# Shaping an antibody interface on an acyl carrier protein

The target is acyl carrier protein from Sphingobacteriaceae.

Target sequence (residues unprefixed): MELDQFVEKFAAQFEDTEMGNIHKDVNFKLLDTWDSLTAFSIQMMIEDDYNVKILPQDFKSVGTVEELFALVESKIV

Starting antibody Fv (heavy chain H:, light chain L:, each numbered sequentially): VH: QVQLQESGGGLVQPRGSLKLSCAASGFTFSDYDMNWVRQAPGKGLEWVARILRTSLNSATYYADSVRDRFTISRDDSQSMLYLQMNNLKTEDTGIYYCVRNDIDVGFDYWGQGTTLTVSS VL: DIQLTQSPSSLAVSAGEKVTMNCKSSQNLFIKFYGKNALAWYRQKPGQSPKLLIYWASNRYSGVPDRFTGSGSGTDFTLTISSVQAEDLAVYYCKQGIGSPTFGGGTKLEIK

In silico complex, binder last:
Amino acid sequence: MELDQFVEKFAAQFEDTEMGNIHKDVNFKLLDTWDSLTAFSIQMMIEDDYNVKILPQDFKSVGTVEELFALVESKIV
Amino acid sequence: QVQLQESGGGLVQPRGSLKLSCAASGFTFSDYDMNWVRQAPGKGLEWVARILRTSLNSATYYADSVRDRFTISRDDSQSMLYLQMNNLKTEDTGIYYCVRNDIDVGFDYWGQGTTLTVSS
Amino acid sequence: DIQLTQSPSSLAVSAGEKVTMNCKSSQNLFIKFYGKNALAWYRQKPGQSPKLLIYWASNRYSGVPDRFTGSGSGTDFTLTISSVQAEDLAVYYCKQGIGSPTFGGGTKLEIK
Repeated sequence: MELDQFVEKFAAQFEDTEMGNIHKDVNFKLLDTWDSLTAFSIQMMIEDDYNVKILPQDFKSVGTVEELFALVESKIV
Repeated sequence: QVQLQESGGGLVQPRGSLKLSCAASGFTFSDYDMNWVRQAPGKGLEWVARILRTSLNSATYYADSVRDRFTISRDDSQSMLYLQMNNLKTEDTGIYYCVRNDIDVGFDYWGQGTTLTVSS
Repeated sequence: DIQLTQSPSSLAVSAGEKVTMNCKSSQNLFIKFYGKNALAWYRQKPGQSPKLLIYWASNRYSGVPDRFTGSGSGTDFTLTISSVQAEDLAVYYCKQGIGSPTFGGGTKLEIK
């Protein structure tokens, strides 16, 4: 539901050839396409849709896409 | 029945240290993000620190006013929340509340508070 | 940090009267993904800890009487008490829930 929507939005920040490999359980920092541009794109999507900021230390604290979503949810208090 | 009970407040001199505790019961403590919120005498409320639930690796966040001086921590096996306060200042004086965060409704349960006085 | 300004700072009314108090945010509190505003209201009776009244700007928390109504969106929010009772003597705080939460300065309600 909400997680599925987040995964879809997350995957959309990647090229088409990589999108199908991105699921809730994926450790996104281990993807070949994970770089500073992709990280920035994810940050902007989160700021636009959720009105919260994700900092470098936040990316360090989570590994999977579903963990990132849970972190984003936790920032709305 | 959710209960939060703070302890450890007292009188401390400036630049001193103190550790606050909060005993939680009536819910699965490790499933919840926890907070400290303080209130200076006769003043409003100020959020101090947050520690996320165990599944989010107990990540910590601090207000700028206390960063690098205060450390929030949790012991999920004993259902305890802590706040280690170092290099205390007079502006840290106030009532400190242990606060549970529910993902949908926010700060839903507050303890009764414990009082810290920082005075020379 | 997001600044919340509450008005008035205090007021006194007779029991049974309607009370309106305001909270203005320095930034938009709307969350596009949820279609809701991250704004809550708390009541702090004398000598007590705060209690949640309203979350997501307009949702009454469990056990909160119908006389309490939250409204507004974006940067401007209102708490209304339709018929004030003696037990409503308290300070009322708004809180924004985006990232590092902040509270308004409070509105003190007294009963004549």

All structures and binding effects described here are computed, not measured.

## The rim of the site and the L3 loop

Problem 1. What happens when the starting design, the current lead, takes H:Asn57 to Tyr and L:Ile31 to Phe?

Solution. Predicted affinity is far lower. H:Asn57 in loop H2 hydrogen-bonds to the Ser61 backbone, and L:Ile31 in L1 rests against Tyr50, Asn51 and Ile76. The variant has no reliable pose. Either ring might crowd the site.

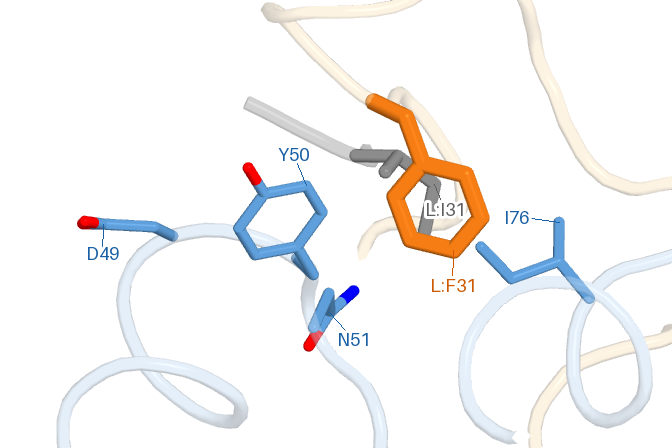
L:Ile31 to Phe near Tyr50, Asn51 and Ile76, with the old side chain gray, the new one orange and target residues blue. Only one of the repeated predictions is pictured each time, with dashes for its possible hydrogen bonds; the text goes by what most predictions agree on, which may be fewer bonds.

Problem 2. How does a design with H:Arg50 to Tyr and L:Ile98 to Tyr fare?

Solution. It has much lower predicted affinity. H:Arg50 in H2 only grazes Ser74 and Val77, while L:Ile98 in L3 packs against Asn51. No convincing complex emerges, and the two effects cannot be separated here.

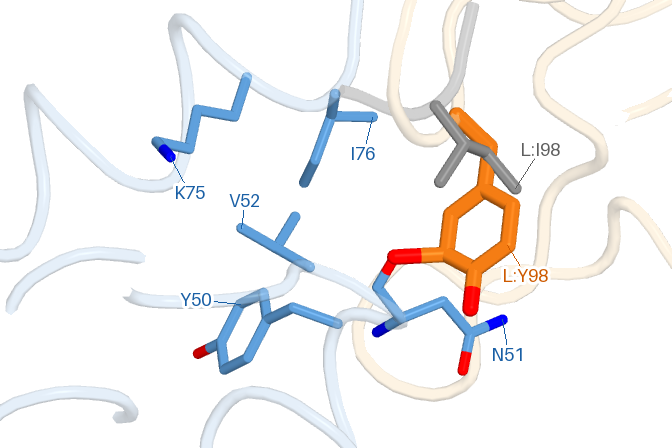
L:Ile98 to Tyr near Asn51, Val52 and Lys75.

Problem 3. What does L:Pro101 to Leu do?

Solution. Predicted affinity falls. Leucine turns a glancing contact with Val77 into real packing, and L:Ile98 gains Val52. These gains do not explain the decline; perhaps proline's rigidity helps shape L3.

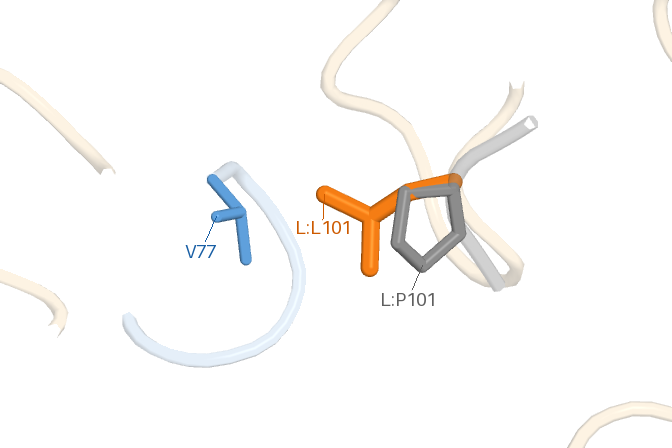
L:Pro101 to Leu beside Val77.

Problem 4. What follows from L:Gly99 to Asn?

Solution. Predicted affinity is higher, and this design becomes the current lead. Glycine offers only a backbone hydrogen bond with Lys75. Asparagine keeps it, packs against Val52 and hydrogen-bonds to the Lys53 backbone, while H:Leu56 gains Leu71. A small amide seems well suited to the exposed backbone of this target loop.

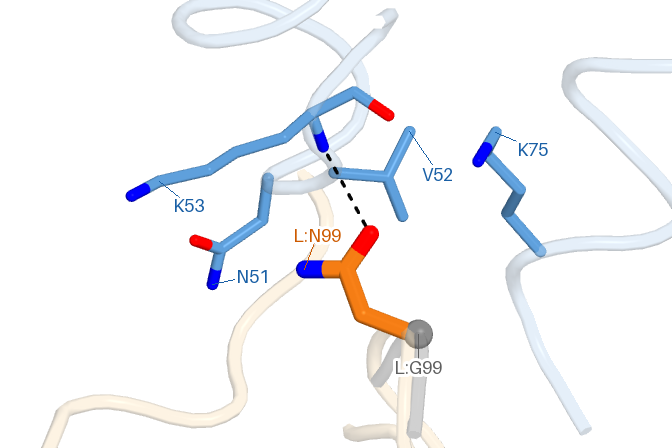
L:Gly99 to Asn near Val52, Lys53 and Lys75.

Problem 5. What if L:Lys32 to Gly is combined with L:Asn99 to Arg?

Solution. Predicted affinity drops sharply, with no dependable pose. Glycine cannot make the salt bridges from L:Lys32 to Asp48 and Asp49, and arginine puts a long, positive side chain near Lys53 and Lys75. Either could be responsible.

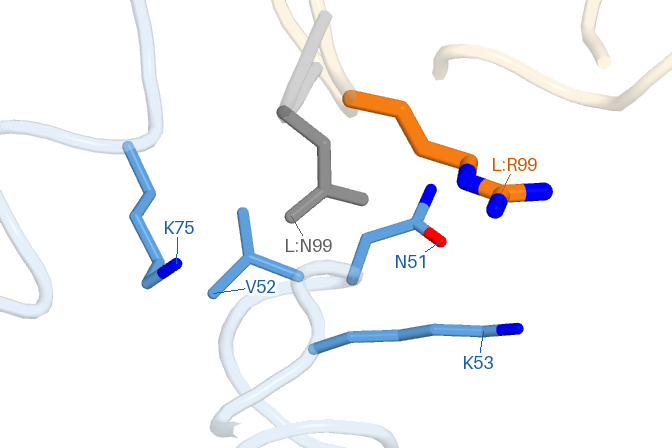
L:Asn99 to Arg near Val52, Lys53 and Lys75, overlaid on the earlier design's pose.

Problem 6. How does L:Asn99 to Val compare with the current lead?

Solution. Its predicted affinity is far lower, and its placement is uncertain. Valine has no side-chain hydrogen bond to offer Lys53, but neither does the original glycine. Valine's branching may therefore disfavor a backbone shape that glycine and asparagine both adopt readily.

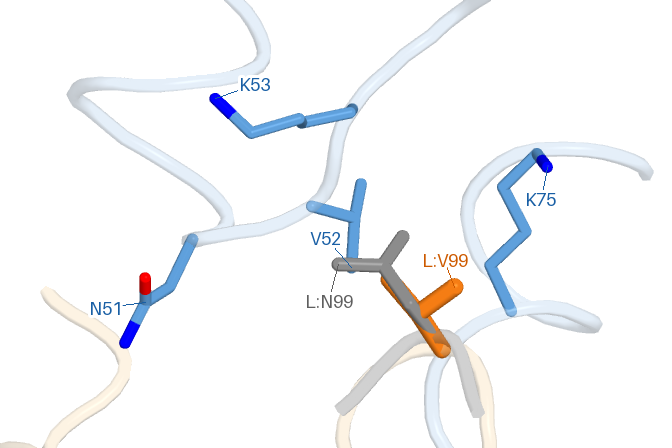
L:Asn99 to Val near Val52, Lys53 and Lys75.

Problem 7. What comes of H:Arg50 to Val with L:Ile98 to Met?

Solution. Predicted affinity is about the same, so the current lead stays. Position H:50 gives up its packing on Val77, methionine keeps Asn51 but not Val52, and L:Asn28 loses its bond to Asn51. New hydrogen bonds from H:Asp33 and H:Arg53 to Ser74 may compensate.

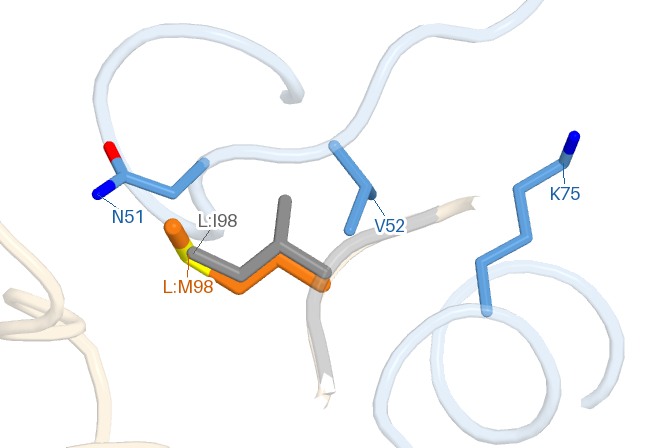
L:Ile98 to Met near Asn51 and Val52.

Problem 8. What does L:Ile98 to Tyr do alone?

Solution. It leaves predicted affinity much lower. Isoleucine lies against Asn51 and Val52, whereas tyrosine yields no reliable pose. This change may also account for design 2. Since methionine is tolerated in design 7, a bulky, rigid ring is the likely difficulty.

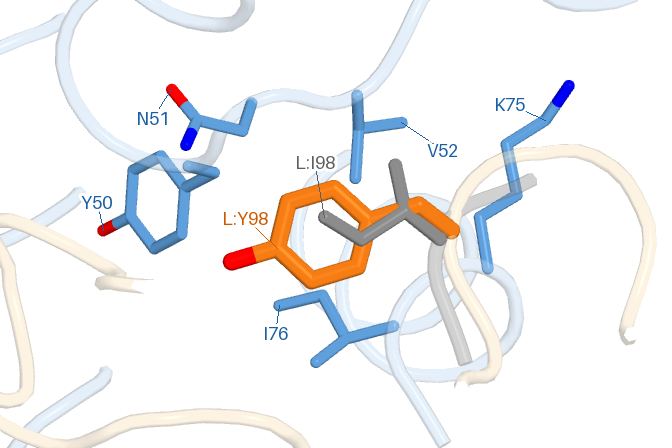
L:Ile98 to Tyr near Asn51, Val52 and Lys75.

## The L1 loop and the heavy-chain face

Problem 9. What is the effect of L:Phe33 to Gly with L:Gly97 to Leu?

Solution. Predicted affinity is far lower. L:Phe33 spreads across Glu2, Gln5, Lys9, Tyr50 and Phe69, and L:Gly97 shares a backbone hydrogen bond with Val77. The variant finds no settled position. Losing the ring, crowding the target's C-terminus, or both could be the cause.

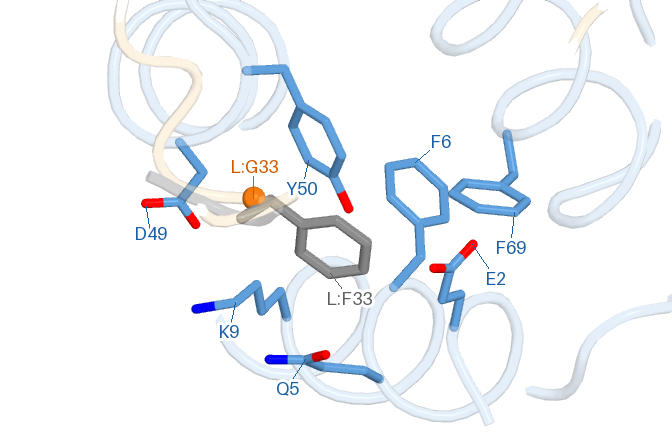
L:Phe33 to Gly near Glu2, Tyr50 and Phe69, overlaid on the earlier design's pose.

Problem 10. How do H:Ile103 to Leu and L:Tyr34 to Lys perform together?

Solution. Predicted affinity rises, and the current lead takes both changes. In H3, leucine packs against Glu73 just as isoleucine does. In L1, tyrosine's packing on Glu2 and Ile76 gives way to lysine salt bridges with Glu2 and Glu73. Charge pairing plausibly helps, though neither change is tested alone.

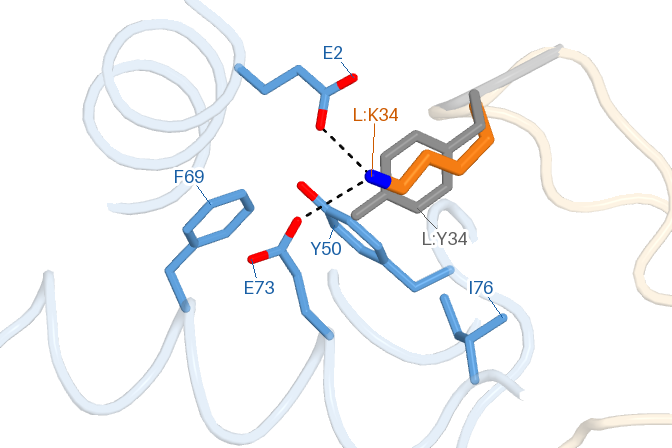
L:Tyr34 to Lys near Glu2, Glu73 and Ile76.

Problem 11. Where does H:Asn101 to Leu leave the design?

Solution. Predicted affinity is lower. Leucine in H3 packs against Val77, which asparagine only brushes, and contacts appear elsewhere with Ser74, Lys75 and Ile76. However, H:Leu52 loses Ser74, L:Phe30 loses Asn51 and L:Asn99 loses Val52. The rearrangement seems to cost more than it gains.

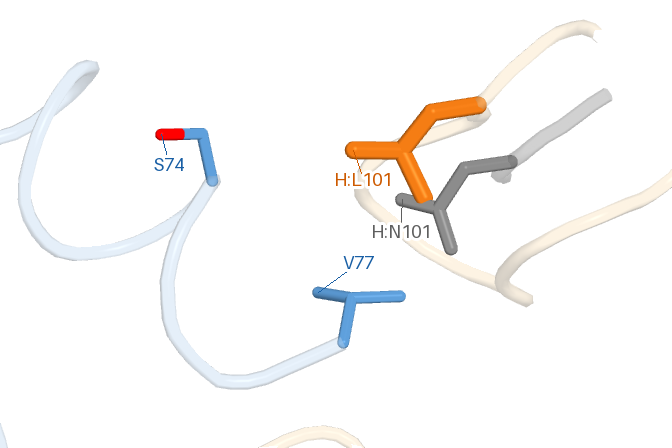
H:Asn101 to Leu near Ser74 and Val77.

Problem 12. What results from H:Arg53 to Tyr with L:Ile31 to Leu?

Solution. The design shows far lower predicted affinity and no trustworthy pose. H:Arg53 in H2 only skims Ala70 and Ser74, while L:Ile31 packs against Tyr50 and Asn51. The ring or leucine's different branching may fit badly, but the contacts cannot say which.

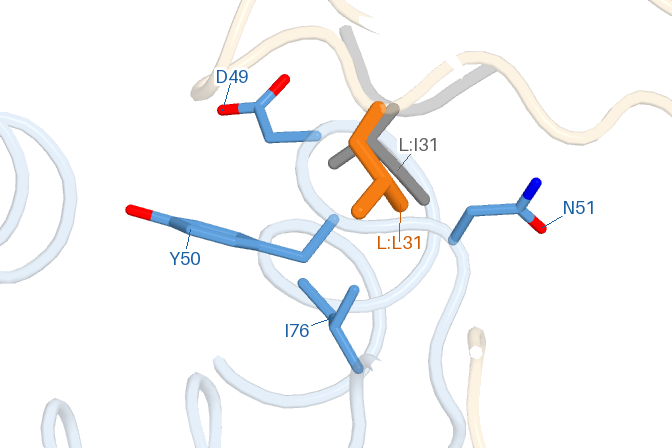
L:Ile31 to Leu near Tyr50 and Asn51, overlaid on the earlier design's pose.

Problem 13. What about H:Arg53 to Phe with L:Lys32 to Glu?

Solution. Predicted affinity falls steeply, and the binding mode is unresolved. Glutamate faces Asp48 and Asp49 where lysine forms salt bridges, so repulsion is likely. Still, designs 12 and 13 both put a ring at H:53, which may contribute.

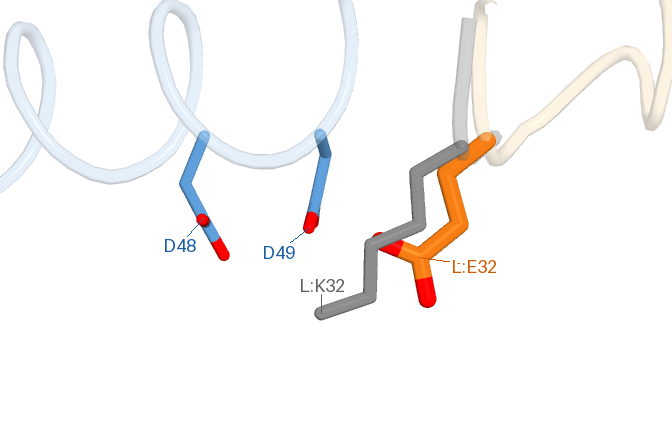
L:Lys32 to Glu near Asp48 and Asp49, overlaid on the earlier design's pose.

Problem 14. How does H:Arg50 to Leu fare alongside L:Ile31 to Val?

Solution. Predicted affinity goes down. Leucine, like arginine, hardly reaches Ser74, and valine keeps Tyr50 but trades Asn51 for Ile76. H:Asp33 and H:Arg53 gain hydrogen bonds to Ser74, yet H:Leu52 loses Ser74, H:Leu56 loses Leu71 and L:Lys32 loses its Asp48 salt bridge. Those losses may dominate, whichever change causes them.

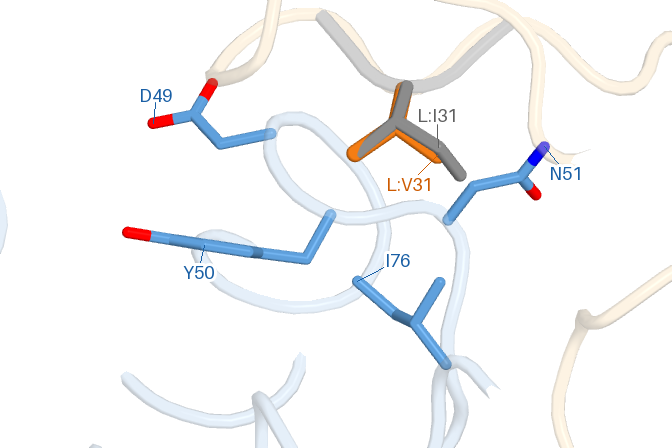
L:Ile31 to Val near Tyr50, Asn51 and Ile76.

Problem 15. What happens with H:Asp33 to Arg and H:Asn101 to Arg?

Solution. Much lower affinity is predicted, without a reliable pose. H:Asp33 in H1 and H:Asn101 make only faint contact with Ser74 and Val77, respectively. Although the target is acidic overall, these residues lack charged side chains, and the arginines may simply crowd them.

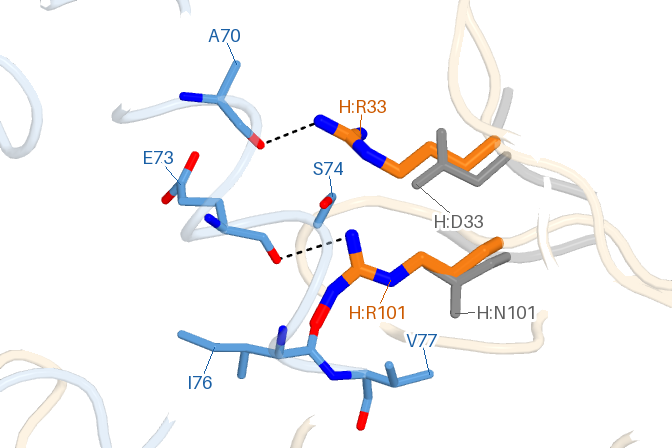
H:Asp33 to Arg and H:Asn101 to Arg near Glu73, Ser74 and Val77.

Problem 16. What does L:Phe33 to Trp do?

Solution. Predicted affinity is higher, making this the current lead. Tryptophan keeps Glu2 and Tyr50, leaves Gln5, Lys9 and Asp49, reaches Phe69 and Glu73, and hydrogen-bonds to the Tyr50 backbone. Its larger ring and NH donor probably anchor L1 better. L:Lys32 gains hydrogen bonds to Asp48 and Asn51, and H:Tyr61 gains Lys75, while L:Asn28 and L:Phe30 release Asn51 and L:Ile31 releases Tyr50.

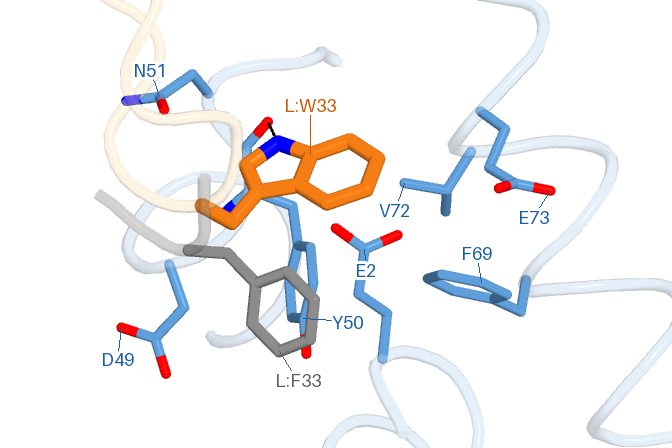
L:Phe33 to Trp near Glu2, Tyr50, Phe69 and Glu73.

## The whole interface

Design 16 is the best overall, with a confidently modelled interface and far higher predicted affinity than the start. It carries L:Gly99 to Asn, H:Ile103 to Leu, L:Tyr34 to Lys and L:Phe33 to Trp.

Final sequence: VH: QVQLQESGGGLVQPRGSLKLSCAASGFTFSDYDMNWVRQAPGKGLEWVARILRTSLNSATYYADSVRDRFTISRDDSQSMLYLQMNNLKTEDTGIYYCVRNDLDVGFDYWGQGTTLTVSS VL: DIQLTQSPSSLAVSAGEKVTMNCKSSQNLFIKWKGKNALAWYRQKPGQSPKLLIYWASNRYSGVPDRFTGSGSGTDFTLTISSVQAEDLAVYYCKQGINSPTFGGGTKLEIK

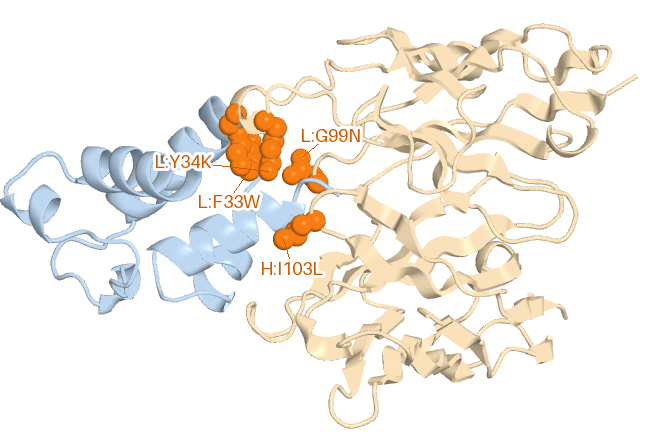
The final complex, with the target pale blue, the binder pale orange and side chains that differ from the start as orange spheres.

The predictions favor a large aromatic with a hydrogen-bond donor at L:33, against Tyr50 and Phe69, and a small amide at L:99, beside Val52 and Lys53. They favor keeping isoleucine at L:31 and lysine at L:32 and L:34, near acidic residues. The evidence for these three comes from paired changes, and the lysine salt bridges are not among the final model's steady contacts.

The target's C-terminal Val77 is held by hydrogen bonds from L:Lys95 and L:Gly97 and by packing from H:Arg50 and H:Phe107. Nonpolar H:Leu52, H:Leu56, H:Leu103 and L:Trp56 cover the stretch from Ala70 to Ile76, while polar H:Asn57 and H:Tyr61 bond to Ser61 and Asp58.

The predictions disfavor tyrosine at L:98, valine at L:99, and leucine at L:101 or H:101, despite its added packing on Val77. Less certainly, they argue against an acid at L:32, rings at H:53 and paired arginines at H:33 and H:101.